Q: The target is a DUF4359 domain-containing protein from Rhodobacterales, or possibly one domain of it: MRYILLLVAAALLYASNPTIRDFNFFLKSEVVERLQSQDDTVSLLATEIFATAALDATYRKNYLLFSMYTVDTAGLRLFAPDLPVKVSILGVAGNFILLDKIEL

The starting nanobody, numbered sequentially along its chain, is: QVQLVESGGGLVQAGGSLRLSCAASGRTSDIAVMGWFRQAPGKEREIVGAILWYLGVTYYADSVRGRVTISRDYAQNTVYLQMNSLKPEDTAVYYCAALELDPLGGGNIRVKFTYWGQGTQVTVSS

Co-folded model of the target and the binder:
Amino acid sequence: MRYILLLVAAALLYASNPTIRDFNFFLKSEVVERLQSQDDTVSLLATEIFATAALDATYRKNYLLFSMYTVDTAGLRLFAPDLPVKVSILGVAGNFILLDKIEL
Amino acid sequence: QVQLVESGGGLVQAGGSLRLSCAASGRTSDIAVMGWFRQAPGKEREIVGAILWYLGVTYYADSVRGRVTISRDYAQNTVYLQMNSLKPEDTAVYYCAALELDPLGGGNIRVKFTYWGQGTQVTVSS
């Protein structure tokens, strides 16, 4: 009985391990929340450019039950110049958790 | 201040190609994103695409996807818009613009295309 619960838990973690596509959506959500613009077109354009720059500079390592994302922040430092050069993000159970403090 | 000057517009037959240029001068070190916009008669100005100046990341509107390429020349402070497979619906005045970033604190940023060129006419005949 204990073994079945462990297998179910592992299967759920495996199935909910975020992908690079999930991370891209997370990046876009984080960028758009920090933009202020009168024009929705400008907001969309800025979000796409900065999120794409961050995604292109992201290394994902898959640990099967969770993933780690390391982001080079060069593109994002145009927004927030006090960001560290690299940022580590844990992807687990369909969620993303920032492991490094962001300096603002 | 930043000054932007477009060139390279003209008349071209449908299916043809045209290369637009946008030369930037003034305080160009403050430019983060250069954008290309267009406005057809009686229509609102719309985005064509943009480039993140220092990293080269590009964005293209769906209406021109696969038909345009944006590039830059650091030595000349110039951004290019290469348009291929032109259609009569691409007829418009094309504008170059530069995005201003205004930090608001707390990690928030105001973004606005503040600097604009005078525009260059592109006419695509059928």

A: Every structure and change in binding described here is a computational prediction, with no experimental observation behind it.

Q: What does Y59->H do in the binder's CDR2?

A: It ranks about level with the start, which remains the incumbent. Tyrosine lies against the target's L45, E48 and I49. The smaller histidine keeps the first two, and binder V33 picks up target F50, perhaps offsetting the loss.

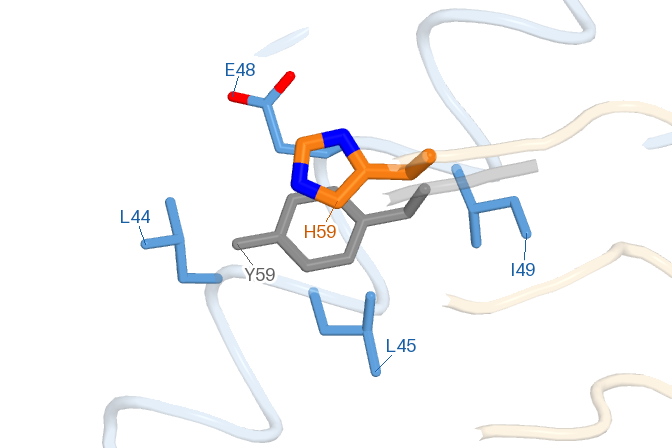
Y59->H near target L45, E48 and I49, with the old side chain gray, the new one orange and target residues blue. Each close-up shows one of several predicted models, with close polar atoms joined by dashes; the text follows the consensus of the predictions, so the two can differ.

Q: What about L104->P in CDR3?

A: Predicted affinity falls sharply. Leucine rests on the target's Q36, while the proline variant has no reliable placement. Proline restricts the backbone and may distort the loop.

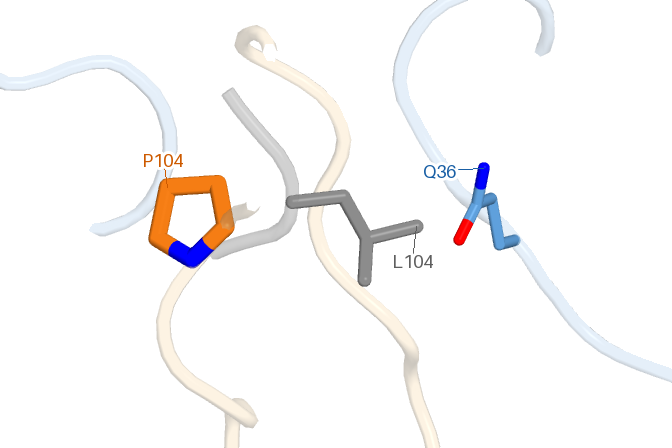
L104->P beside target Q36.

Q: And L52->R in CDR2?

A: It scores far below the incumbent. Leucine sits on the target's I49 and F50. With arginine the binding geometry is uncertain, but a long, positively charged side chain plausibly fits that nonpolar patch badly.

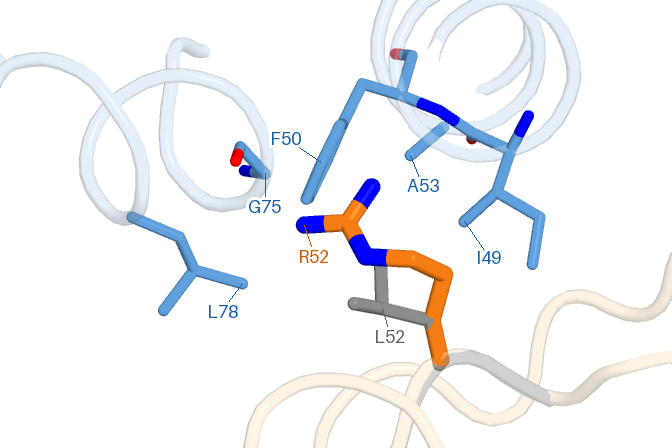
L52->R overlaid on the earlier pose, near target I49, F50 and A53.

Q: How does Y59->R fare with R110->K in CDR3?

A: The pair ranks worse. The original tyrosine covers the target's L45, E48 and I49, and the original arginine touches its Q36. No dependable pose emerges, and either substitution could be responsible.

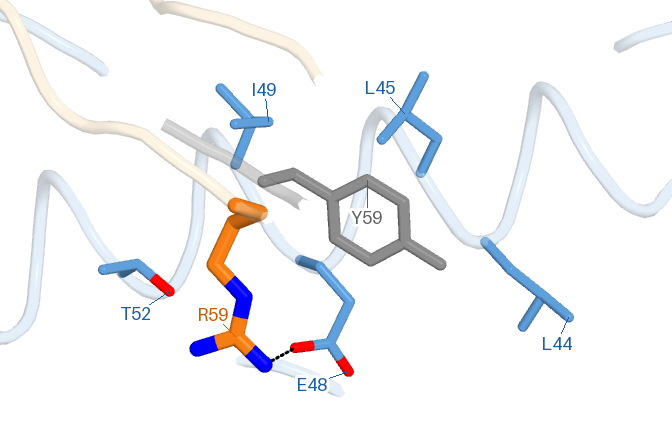
Y59->R near target L45, E48, I49 and T52.

Q: What happens with V57->L in CDR2?

A: Computed binding goes down. Valine fits against T52 and A53 on a target helix. The variant cannot be placed confidently, though leucine's extra length may be too much for this spot.

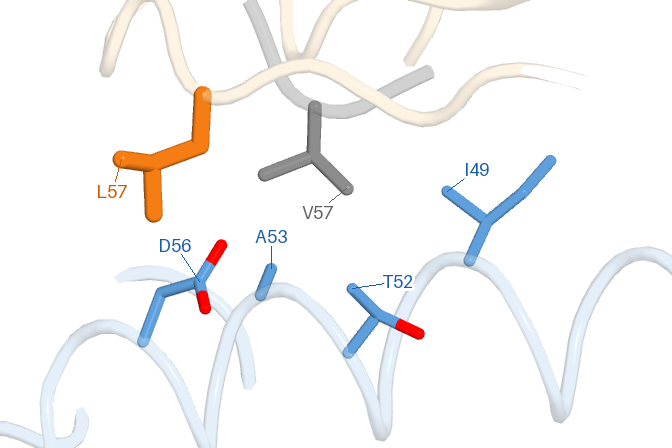
V57->L near target T52, A53 and D56.

Q: What about A32->V in CDR1 with V111->M in CDR3?

A: This is a poorer predicted binder. A32 only grazes the target's L78, whereas V111 touches target L35 and hydrogen-bonds through its backbone to Q36 and S37. Methionine might disturb that pairing, but the pose is unresolved and the two effects are inseparable.

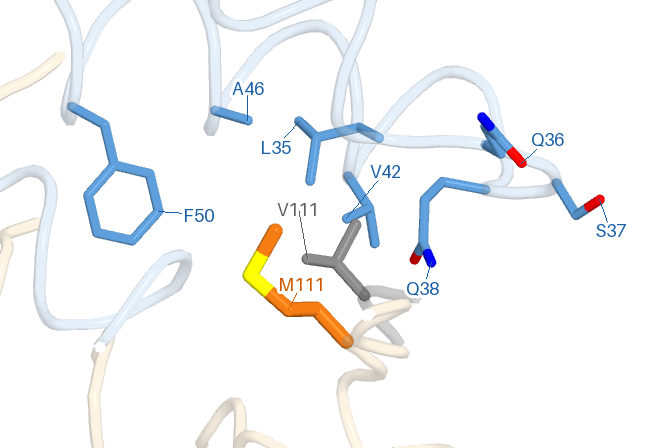
V111->M near target L35, Q36, S37 and V42.

Q: And A32->V with L52->I?

A: Predicted affinity is essentially unchanged. Isoleucine preserves leucine's contacts with the target's I49 and F50, and both new side chains reach its F79. Binder V33 and L99 also meet F50, yet the added contacts bring no clear benefit, so the start stays.

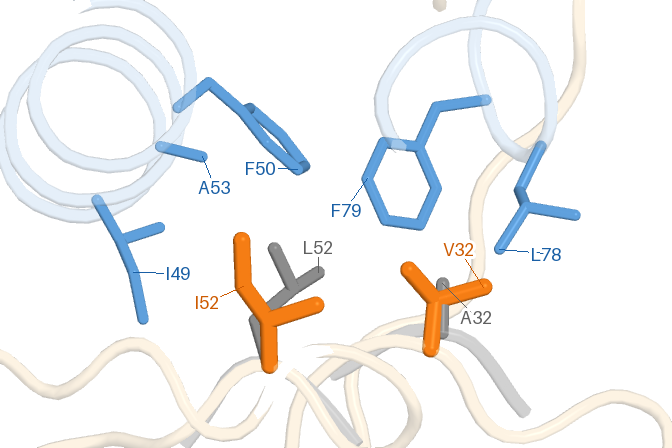
L52->I and A32->V near target I49, F50, L78 and F79.

Q: How do A50->W in CDR2 and R110->L do?

A: Together they score below the incumbent. A50 lies against the target's L45, and R110 against its Q36. Tryptophan could crowd the first site, or leucine could suit the polar second site poorly. Without a trustworthy pose, both remain guesses.

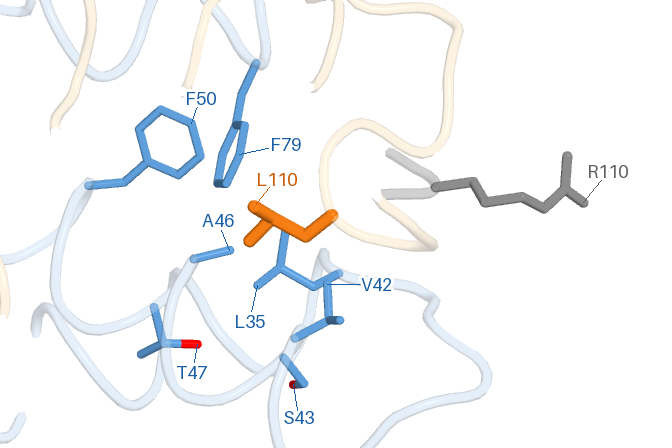
R110->L overlaid on the earlier pose, near target L35, V42, A46 and F50.

Q: What does L52->D do?

A: It ranks about the same and is not kept. Aspartate retains the target's I49 but loses F50, and binder Y59 leaves target E48. Binder V33 and L55 gain target F50 and A53, respectively, which may compensate. Arginine's problem here therefore seems to be its length or positive charge, rather than polarity as such.

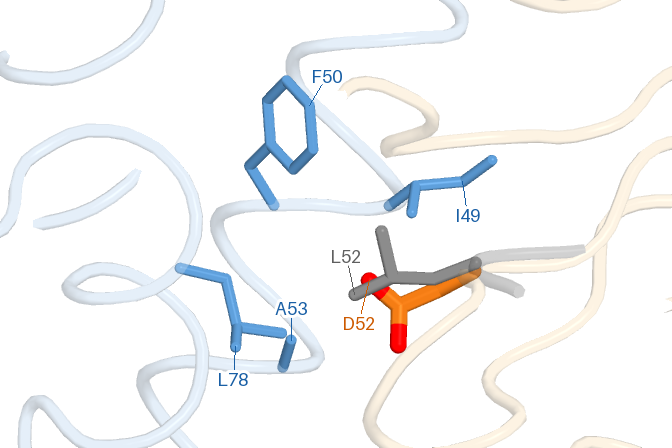
L52->D near target I49, F50 and A53.

Q: What about L101->Y and T114->V, both in CDR3?

A: Predicted affinity rises, and this becomes the incumbent. Residue 101 trades the target's F50 and L78 for F79, while valine reaches target V42 where threonine has no steady contact. In the binder's framework, F37 gains target T41 and L45, and I47 gains L44. Binder F113 loses its contacts and V111 its bond to target S37. The new nonpolar packing may outweigh those losses, though neither substitution can be credited alone.

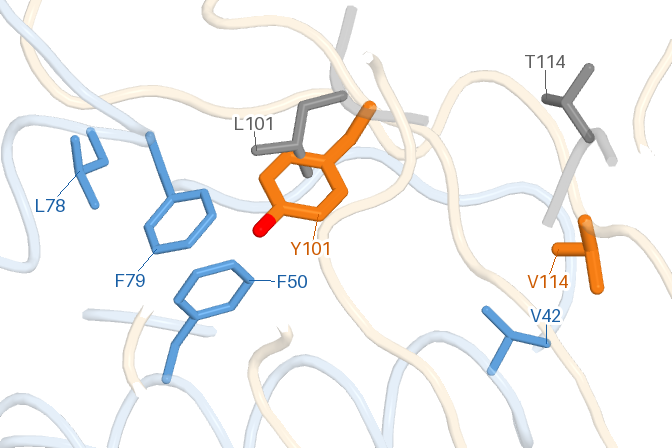
L101->Y and T114->V near target V42, F50, L78 and F79.

Q: How about A32->G, Y54->K in CDR2 and G107->R in CDR3?

A: The trio ranks better and is carried forward. Glycine at 32 loosens the contact with the target's F79, and residue 54 brushes its L78 before and after. Arginine settles against target D82, which G107 only skims, and binder G106 now hydrogen-bonds to that residue's backbone, while binder L104 leaves target Q36. Charge attraction to D82 is a plausible contributor, but it is not isolated.

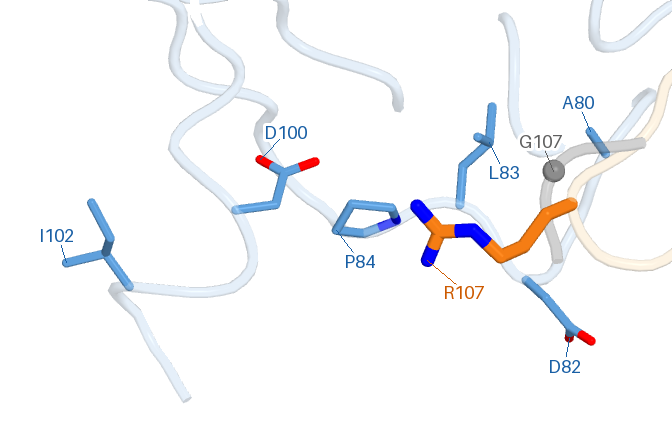
G107->R near target A80, D82, L83 and P84.

Q: What does Y101->F do?

A: Computed binding goes up, making this the new incumbent. With the hydroxyl removed, the ring keeps the target's F79 and adds F50, and binder I109 also gains F79. A purely nonpolar ring probably sits more comfortably between those two phenylalanines.

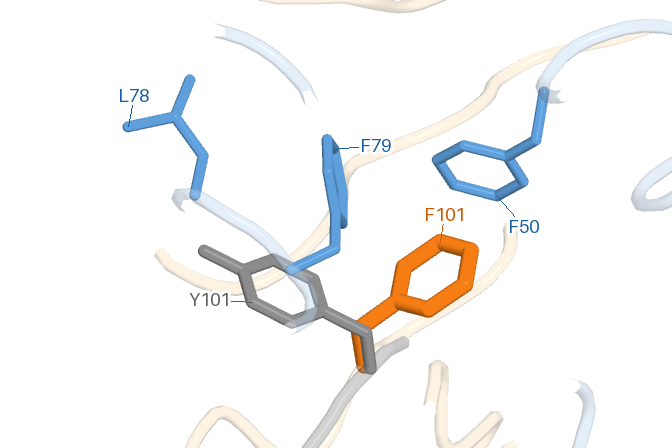
Y101->F near target F50, L78 and F79.

Q: And N108->Y in CDR3?

A: It scores level with the incumbent and is not adopted. Both side chains lie against the target's R34 and Q36, so the ring finds no new partner.

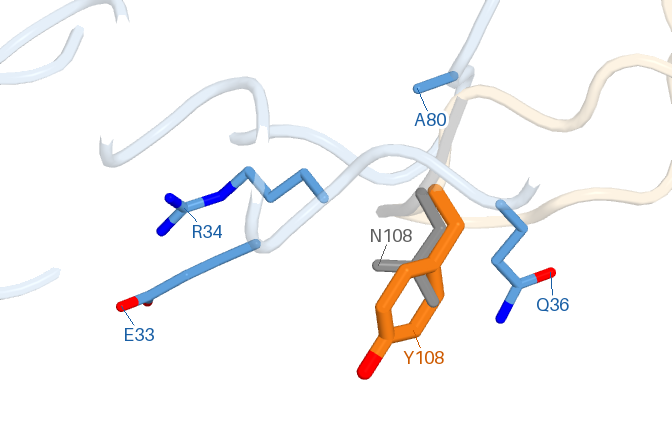
N108->Y near target R34 and Q36.

Q: What happens with G32->Y and L99->A in CDR3?

A: The result is a much poorer predicted binder. G32 scarcely reaches the target's F79, while L99 covers its V42 and L45. The variant has no convincing pose. Crowding at 32, a cavity at 99, or both could explain the drop.

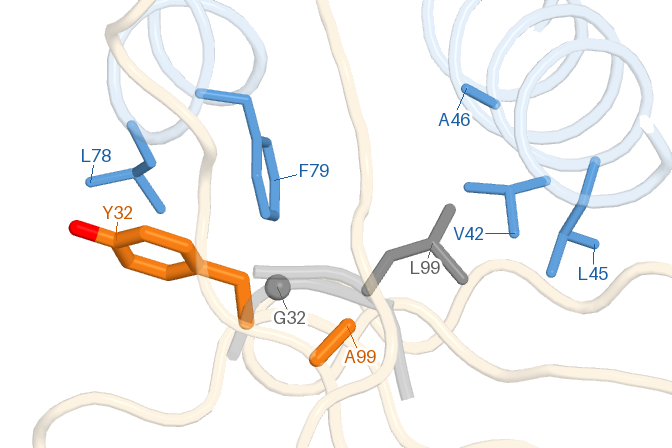
G32->Y and L99->A near target V42, L45, L78 and F79.

Q: How does V111->H fare?

A: Predicted affinity falls. Histidine still touches the target's S37 and V42, but valine's backbone hydrogen bond with Q36 is gone, as is binder R110's hold on that residue. Since the methionine variant also ranks worse, a compact side chain may help keep the two backbones aligned.

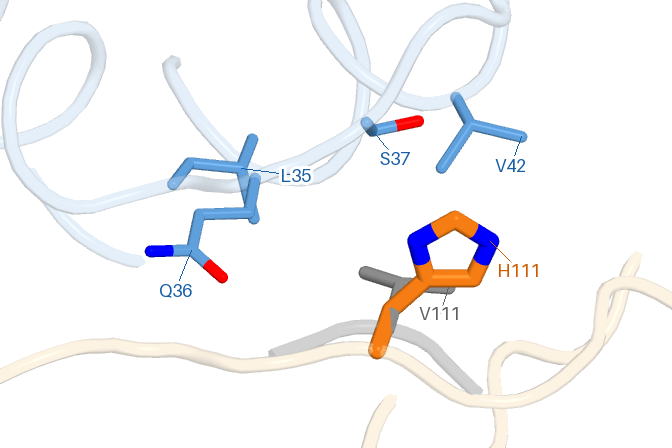
V111->H near target Q36, S37 and V42.

Q: What about G32->Y, L52->M and F101->G together?

A: They score far below the incumbent. Tyrosine reaches the target's L78 and F79, and methionine keeps I49 and F50 while swapping F79 for A53. Glycine at 101 gives up the ring's packing on target F50 and F79. That loss is a likely cause, although Y32 now appears in two large drops.

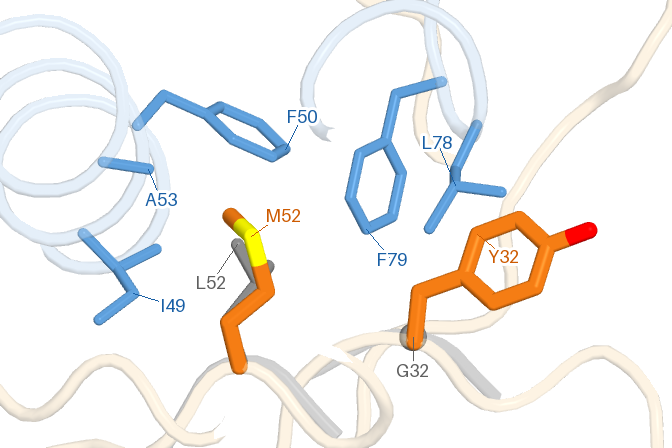
L52->M and G32->Y near target I49, F50, A53, L78 and F79.

Q: And N108->I?

A: Computed binding barely moves, so the incumbent stays. Isoleucine keeps the target's R34 and loses Q36. Taken with the tyrosine result, this suggests that the side chain at 108 matters little.

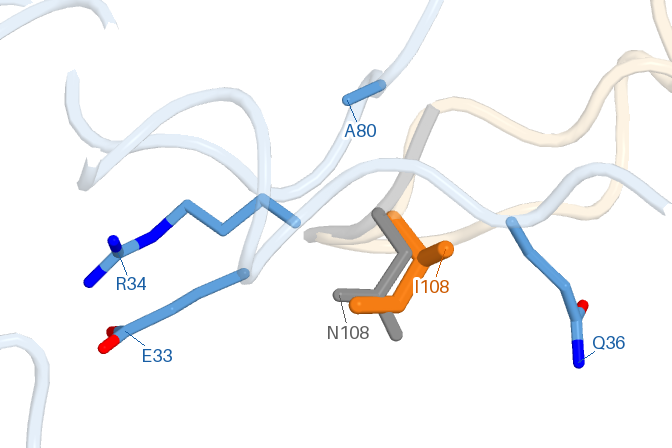
N108->I near target R34 and Q36.

Q: What do V57->Y, R107->F and I109->N in CDR3 do?

A: The combination ranks far worse. In the incumbent, V57 meets the target's T52 and A53, and R107 its D82. I109 pairs with the backbone of target R34 and Q36 while nestling against L35, F50 and F79. The substitutions add bulk, remove a charge and make a nonpolar anchor polar, but no reliable pose shows which matters most.

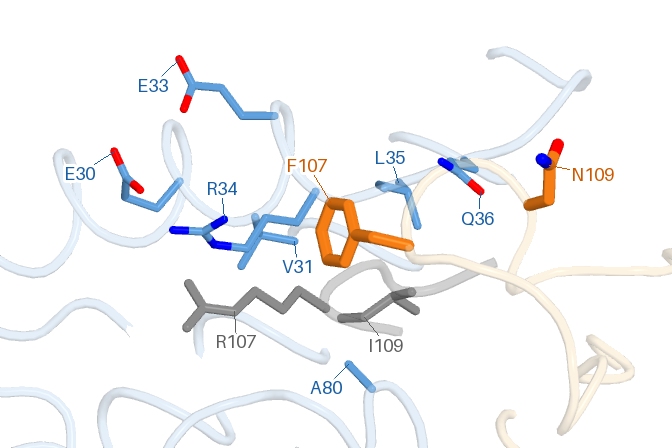
R107->F and I109->N overlaid on the earlier pose, near target R34, L35, Q36 and A80.

Q: Which design ranks best overall?

A: It is the incumbent from the Y101->F round, which differs from the start by A32->G, Y54->K, L101->F, G107->R and T114->V. It ranks far better than the start, with a moderately confident predicted interface.

Its sequence is: QVQLVESGGGLVQAGGSLRLSCAASGRTSDIGVMGWFRQAPGKEREIVGAILWKLGVTYYADSVRGRVTISRDYAQNTVYLQMNSLKPEDTAVYYCAALEFDPLGGRNIRVKFVYWGQGTQVTVSS

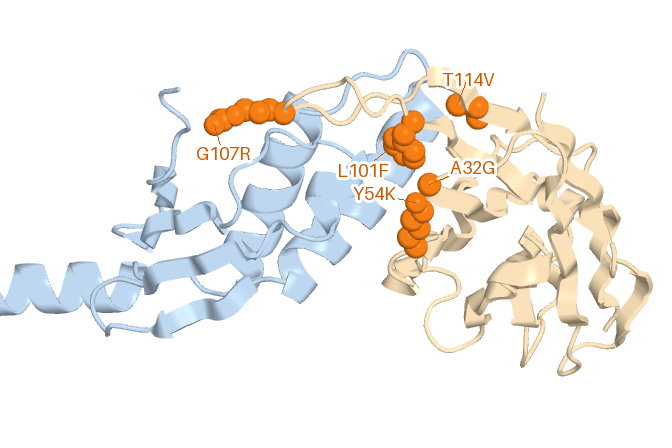
The final complex, with the target pale blue, the binder pale orange and side chains that differ from the start as orange spheres.

Q: What does this target want from a binder?

A: The predictions favor nonpolar coverage of its helical surface. Binder F101 and I109 meet target F50 and F79, with V33 and L52 alongside, and phenylalanine at 101 is the one gain traced to a single substitution. Binder F37, I47, A50, L99 and V114 cover the stretch from target T41 to L45.

They also favor backbone pairing with the target's loops: binder I109 and V111 with R34 and Q36, and binder G106 with D82. Arginine at 107 suits that acidic neighbor, though its own contribution is uncertain. Compact valines are preferred at binder positions 57 and 111, while 108 tolerates varied side chains, 59 accepts histidine and 52 even accepts aspartate.

The substitutions to avoid are proline at 104, arginine at 52, leucine at 57 and histidine at 111. On weaker evidence from combined substitutions, the predictions also disfavor a bulky ring at 32 or 50 and the loss of large nonpolar side chains at 99, 101 and 109.